Interviewer: The target is a thiol-disulfide isomerase or thioredoxin from Devosiaceae: MLRYSTLAFALLTLPIGASAQPTQVDLSTVRVENDRSETTRLDRLIGAKTILHLWATWCRPCREELPELEAFADAYGLEEQLVLVSIDTMSMINIDAFLDDLDVDLPTYRQVKGNVGTALTILGYPSTLVVDVNGAVLFRKQGAVDWGDPDQAAHLLELLSP

The starting design is a 79-residue minibinder: SEEEAEAKIQAVMDYIEENMDMPDNEEKLEAAVMSILINKGVLDDEEEDWSEDQKYIFRRVLKLMRKEFEKWAKELAEQ

In silico complex, binder last:
């Protein structure tokens, strides 16, 4: 009879869904800066649906992917729905110079406070998410996306639709 | 512990070999190493919060990477 009281308490302590990467995120703890040294919270950059792309200048697969990402954004007119965040600790001047050397014309932010990897449960870079204004995660890919694949493009365009 | 620190160092060095492009100077190399260690959870976000073990790991990884940087620079000059 005492066993049942203990079991009931134990059952109340089992959280659900703890085994998967989160489908809801809080980006308000991450601050980012643009190319004019202006900082803002990352959650304020998320529109109705936003492609959030996490990268670094030191990341070889990130560097290899960026020209394809630019071509994708240009092809579908998605520049205002795409937010790049670098996890580099070096200056925005150096990050922008790196992109210039690659002939990639994509604006990027740099994280300056908080840890975007922790906020999003990122295990590696590059990482791409589609998030909505409420922090719901609609898409998540660790590693490079094949931006030139028409099926991938169609899927992302569907997710970005209102 | 020293064994835990060395395991972390080896894991980071393996990650770097698979994923990092060599930066073009030592200042950028140090920034890259710091960025990697922070985002893999090996270092705290703020340097003022680093433990002695964390400082040791940073110095060891950076020392190893400076050696790799010198090797890379020499090979590049010989092309």
């Amino acid at each position: 009879m005492l066993r049942y009281s203990t079991l009931a308490f134990a059952l109340l302590t089992l959280p659900i869904g703890a085994s998967a990467q989160p489908t809801q995120v809080d980006l308000s703890t991450v601050r980012v800066e643009n190319d004019r040294s202006e900082t803002t919270r990352l959650d304020r950059l998320i529109g109705a649906k936003t492609i959030l792309h996490l990268w670094a200048t030191w990341c070889r697969p990130c560097r290899e992917e960026l020209p394809e990402l630019e071509a994708f954004a240009d092809a579908y007119g998605l520049e205002e729905q795409l937010v790049l965040v670098s996890i580099d600790t070096m200056s925005m001047i150096n990050i922008d110079a790196f992109l210039d050397d690659l002939d990639v014309d994509l604006p990027t932010y740099r994280q300056v406070k908080g840890n975007v990897g922790t906020a999003l449960t990122i295990l590696g870079y590059p990482s791409t998410l589609v998030v909505d204004v409420n922090g719901a995660v609609l898409f998540r890919k660790q590693g490079a996306v094949d931006w030139g694949d028409p099926d991938q493009a169609a899927h992302l365009l569907e997710l970005l639709s209102p | 512990s020293e064994e835990e620190a060395e395991a972390k160092i080896q894991a980071v060095m393996d990650y770097i070999e698979e994923n990092m492009d060599m930066p073009d100077n030592e200042e950028k190399l140090e920034a890259a190493v710091m960025s990697i260690l922070i985002n893999k959870g090996v270092l705290d976000d703020e340097e003022e919060d680093w433990s002695e073990d964390q400082k040791y790991i940073f110095r060891r990884v950076l020392k190893l990477m400076r050696k790799e940087f010198e090797k890379w620079a020499k090979e590049l000059a010989e092309q």

Where do they meet?

Designer: The binder's first two helices and the loop between them lie against target residues Trp58 and Arg60 and the stretch from Ile87 to Met90. All structures and binding effects here are computed, so they are plausible guesses rather than measurements.

Interviewer: The first round changes the binder's loop with Asp21Trp. What happens?

Designer: Asp21 shares a backbone hydrogen bond with target Trp58 and forms salt bridges with target Arg60 and Arg63. Computed binding goes down sharply with the change, and the binder cannot be reliably placed. A bulky, neutral ring probably cannot replace that charge pairing.

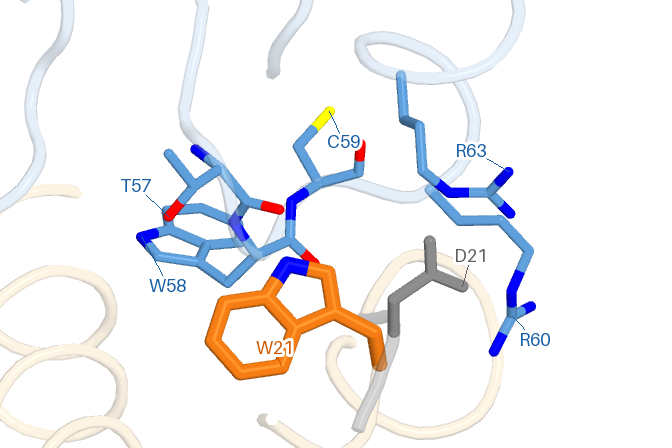
Asp21Trp laid onto the parent's pose near target Trp58, Arg60 and Arg63, with the old side chain gray, the new one orange and target residues blue. Here and below, any dashes link polar atoms that lie close in one sampled model; the discussion ignores those that don't recur across predictions.

Interviewer: And Asn19Met, in the first helix, where the backbone bonds to that of target Arg60?

Designer: It is predicted to bind more tightly and becomes the parent. Methionine keeps the bond and also touches target Pro61, whose nonpolar ring likely suits a greasy neighbour.

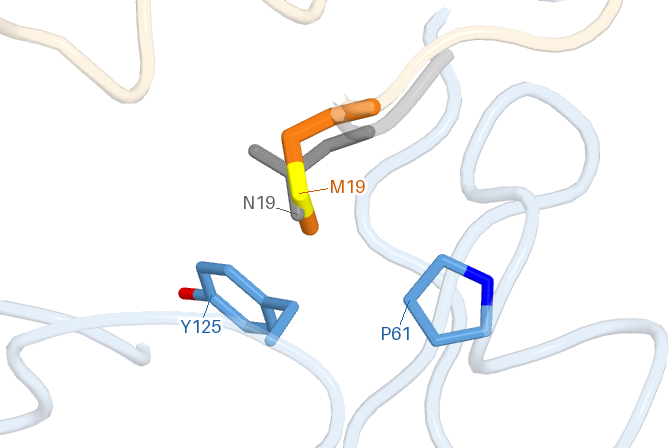
Asn19Met with target Pro61 and Tyr125.

Interviewer: Loop residue Met20 rests against target Trp58, its backbone bonding to Arg60. What does Met20Ser do?

Designer: It scores far below the parent, with no dependable placement. Serine is probably too small and polar to cover the tryptophan.

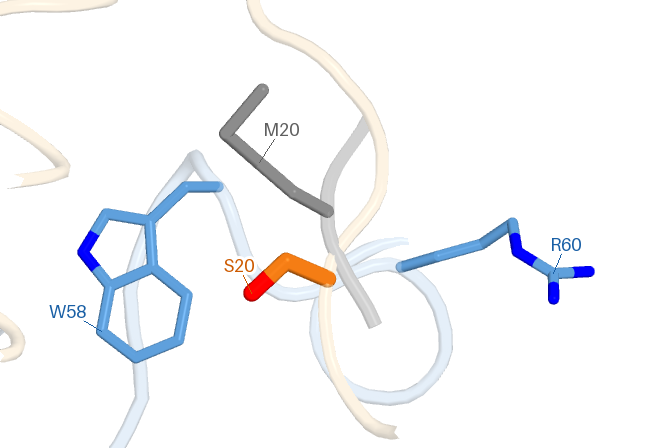
Met20Ser with target Trp58 and Arg60.

Interviewer: What about Glu17Phe, at a first-helix position that only grazes target Arg60?

Designer: Computed binding is about level, so the parent stays. Phenylalanine also just brushes Arg60, suggesting that this position is peripheral.

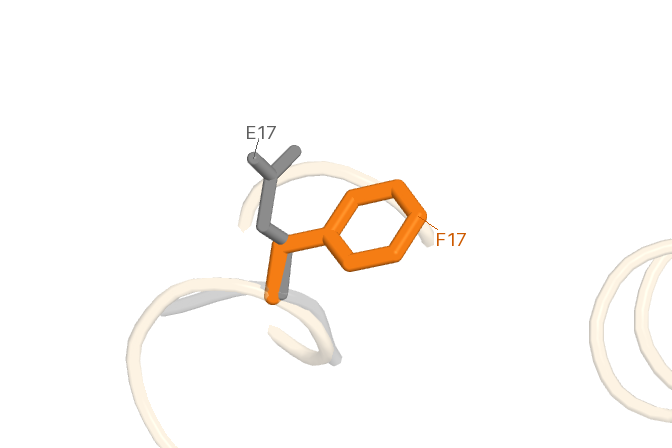
Glu17Phe, with no target residue close enough to draw.

Interviewer: Its neighbour Glu18 hydrogen-bonds to target Arg60 through its backbone. How does Glu18Trp fare?

Designer: It is expected to hurt badly, and the binder's position becomes uncertain. A backbone contact doesn't explain that, though losing negative charge near an arginine might.

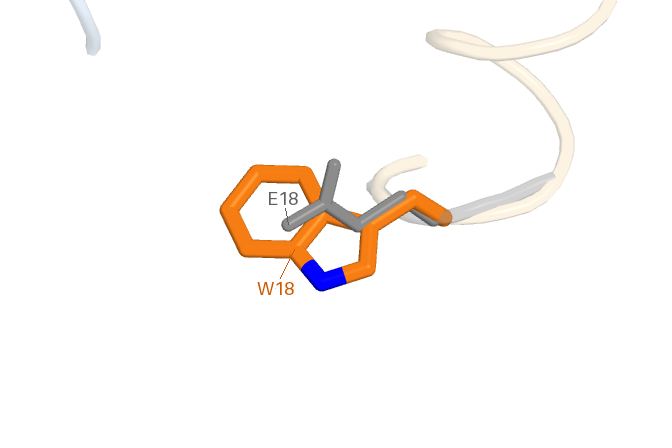
Glu18Trp laid onto the parent's pose, with no target residue close enough to draw.

Interviewer: In the second helix, Asn39 touches target Ile87. What comes of Asn39Met?

Designer: Computed binding goes far down, leaving no trustworthy arrangement of the pair. Although Ile87 is nonpolar, this spot may need the hydrogen-bonding ability of an amide.

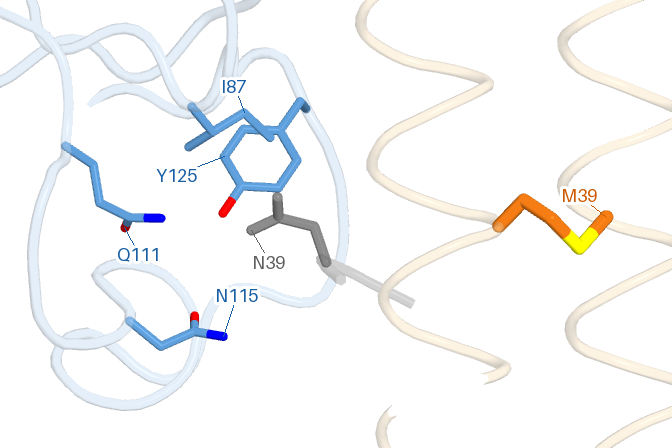
Asn39Met laid onto the parent's pose near target Ile87, Gln111, Asn115 and Tyr125.

Interviewer: And Asn39Gln, at that same contact with Ile87?

Designer: It scores about even with the parent and isn't kept. Glutamine touches target Ile87 and Tyr125 and hydrogen-bonds to the latter, while binder Ala31 loses contact with target Met90. Retaining the amide may be what makes it tolerable.

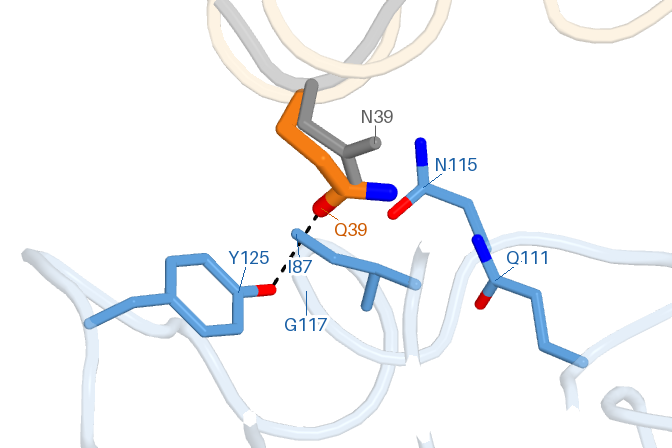
Asn39Gln with target Ile87, Gln111, Asn115 and Tyr125.

Interviewer: Back at the aspartate that pairs with target Arg60 and Arg63, what does Asp21Asn do?

Designer: The variant is predicted to bind far more weakly, and its placement is unresolved. Asparagine has nearly the same shape without the charge, which points to the charge as the important feature.

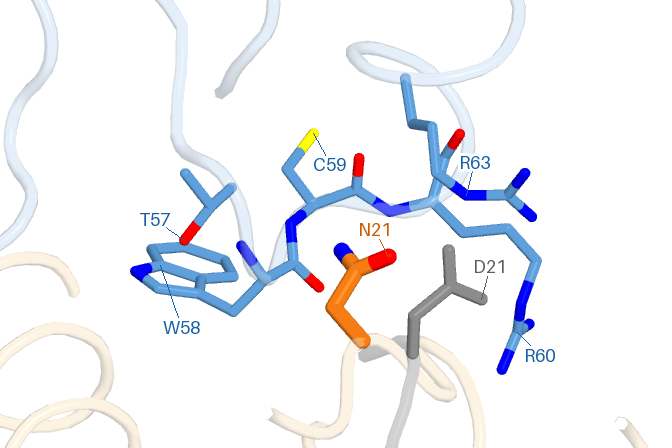
Asp21Asn laid onto the parent's pose near target Trp58, Arg60 and Arg63.

Interviewer: Ala31, in the second helix, touches target Met90 and bonds to Thr89 through its backbone. What about Ala31Ser?

Designer: Computed binding hardly moves, and alanine stays. Serine keeps both contacts, presumably because it is also small.

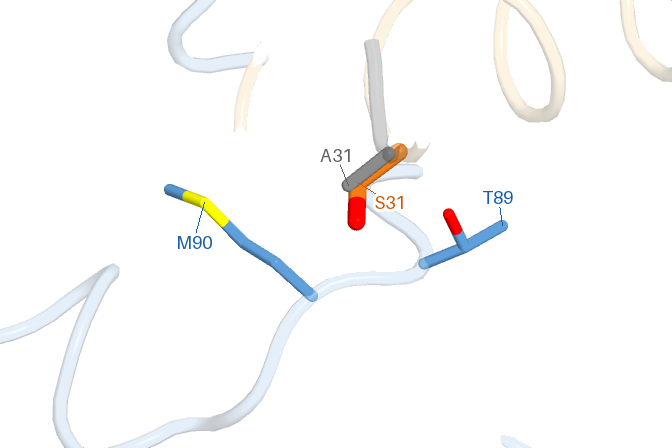
Ala31Ser with target Thr89 and Met90.

Interviewer: The next round is Asn39Phe, replacing the amide beside target Ile87. How does it compare?

Designer: It scores far below the parent, even though the ring reaches target Ile87, Gly124 and Tyr125. Those added contacts don't explain the drop, but the missing amide again could.

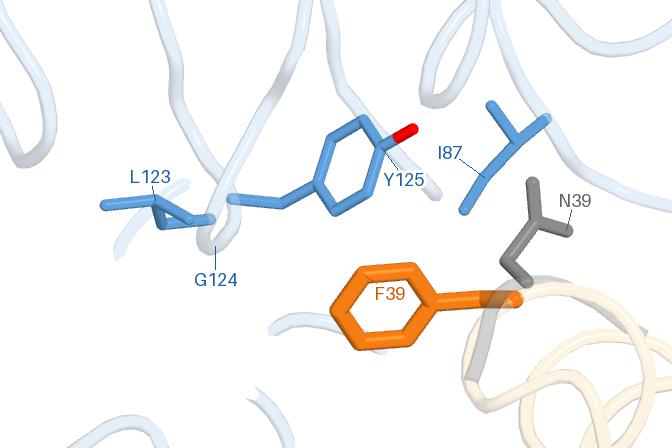
Asn39Phe near target Ile87, Gly124 and Tyr125, with the parent laid onto the new pose.

Interviewer: What does Glu18His do, where the backbone bonds to target Arg60?

Designer: Computed binding goes down. The bond survives, but binder Ala31 parts from target Met90. As with tryptophan, the cost may lie in trading an acid for a ring.

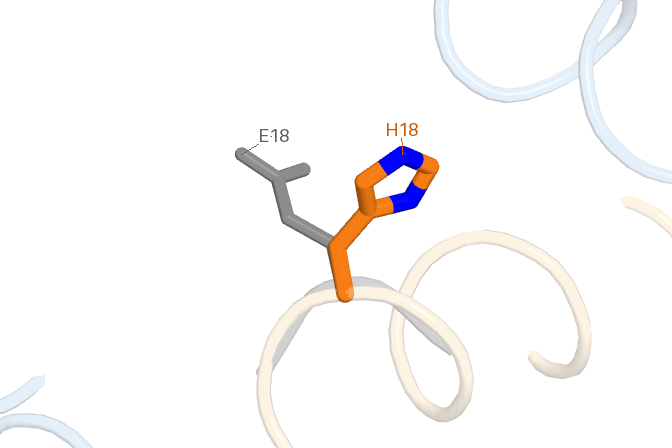
Glu18His, with the parent laid onto the new pose and no target residue close enough to draw.

Interviewer: Returning to the asparagine against target Ile87, what happens with Asn39Pro?

Designer: It is predicted to bind far more weakly, and where the binder sits is unclear. Proline lacks the side-chain amide, as methionine and phenylalanine do, and it may also distort the helix.

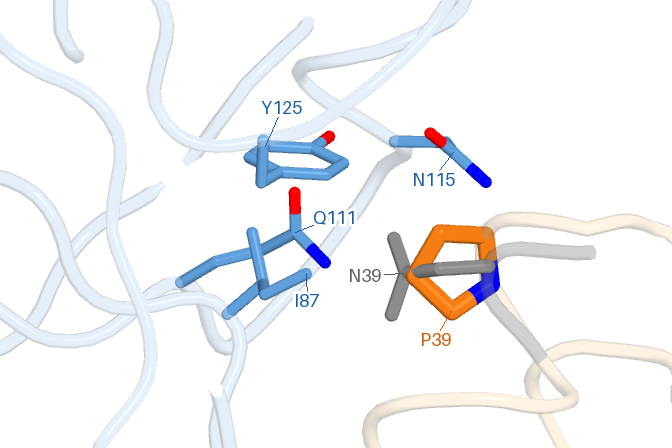
Asn39Pro laid onto the parent's pose near target Ile87, Gln111, Asn115 and Tyr125.

Interviewer: Ile36, in the second helix, leans on target Trp58. And Ile36Met?

Designer: That is expected to hurt. Methionine still meets Trp58, but binder Tyr15 no longer does. The branched isoleucine may hold this cluster in shape better than a flexible chain.

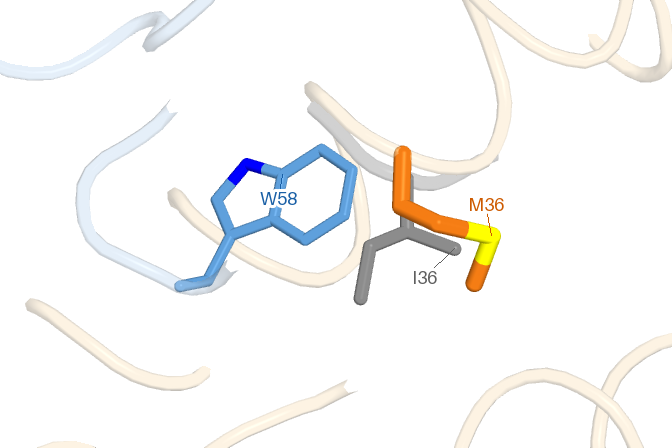
Ile36Met with target Trp58.

Interviewer: How about Met20Phe, at the loop's contact with target Trp58 and Arg60?

Designer: Computed binding goes up, so it joins Asn19Met in the parent. Phenylalanine keeps both contacts, binder Met19 now reaches target Trp58 and Cys59, and binder Asp21 also nestles against Trp58. The ring seems to seat the whole segment more snugly.

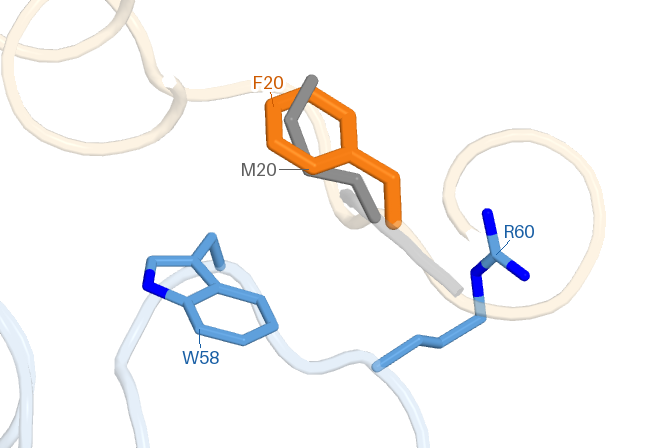
Met20Phe with target Trp58 and Arg60.

Interviewer: Lys40, in the second helix, only skims target Leu123. What follows from Lys40Ala?

Designer: It scores level with the parent and isn't carried forward. The binder shifts, alanine lies marginally against target Leu12, and binder Met34 loses target Thr89. The lysine apparently contributes little.

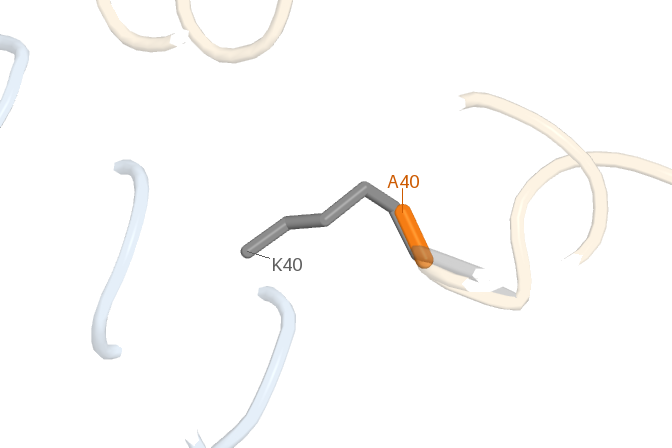
Lys40Ala, with the parent laid onto the new pose and no target residue close enough to draw.

Interviewer: Lys28, in the same helix, lies along target Met90 and Asn94. What does Lys28Glu do?

Designer: That variant is predicted to bind more weakly. Glutamate keeps Met90 but loses Asn94, perhaps because it is shorter, though the reversed charge could also matter.

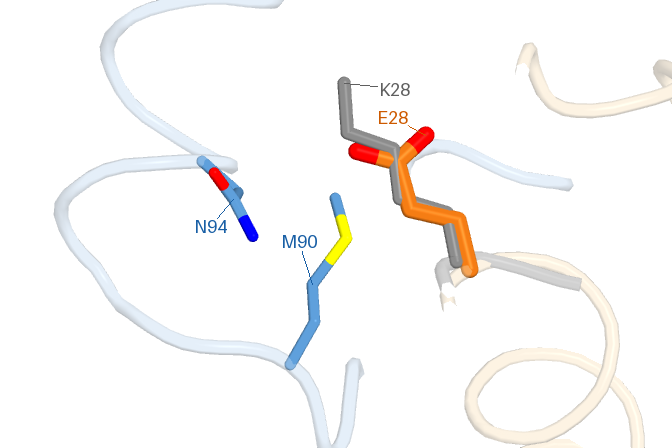
Lys28Glu with target Met90 and Asn94.

Interviewer: Which design comes out best overall?

Designer: The one carrying Asn19Met and Met20Phe, which scores far above the start and has a confidently predicted interface: SEEEAEAKIQAVMDYIEEMFDMPDNEEKLEAAVMSILINKGVLDDEEEDWSEDQKYIFRRVLKLMRKEFEKWAKELAEQ

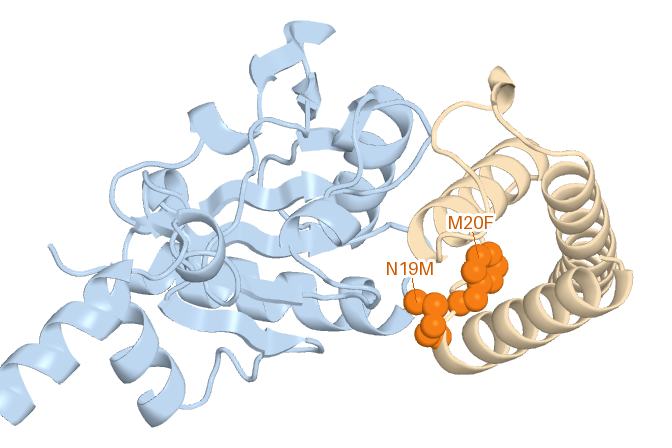
The final complex, with the target pale blue, the binder pale orange and the Asn19Met and Met20Phe side chains as orange spheres.

Interviewer: So what does this target want from a binder?

Designer: The predictions favor a largely nonpolar cradle for target Trp58, built from binder Tyr15, Met19, Phe20, Ala32 and Ile36, with a hydrogen bond from Ser35. They favor aspartate at binder position 21, which in the final design touches target Arg60 and forms a salt bridge with Arg63. On the second helix they prefer lysine at 28, a small residue at 31 and an amide at 39, where asparagine ends up touching target Ile87 and bonding to Tyr125.

They argue against removing the charge at binder position 21, a small polar residue at 20, tryptophan or histidine at 18, methionine at 36, glutamate at 28, and nonpolar residues at 39.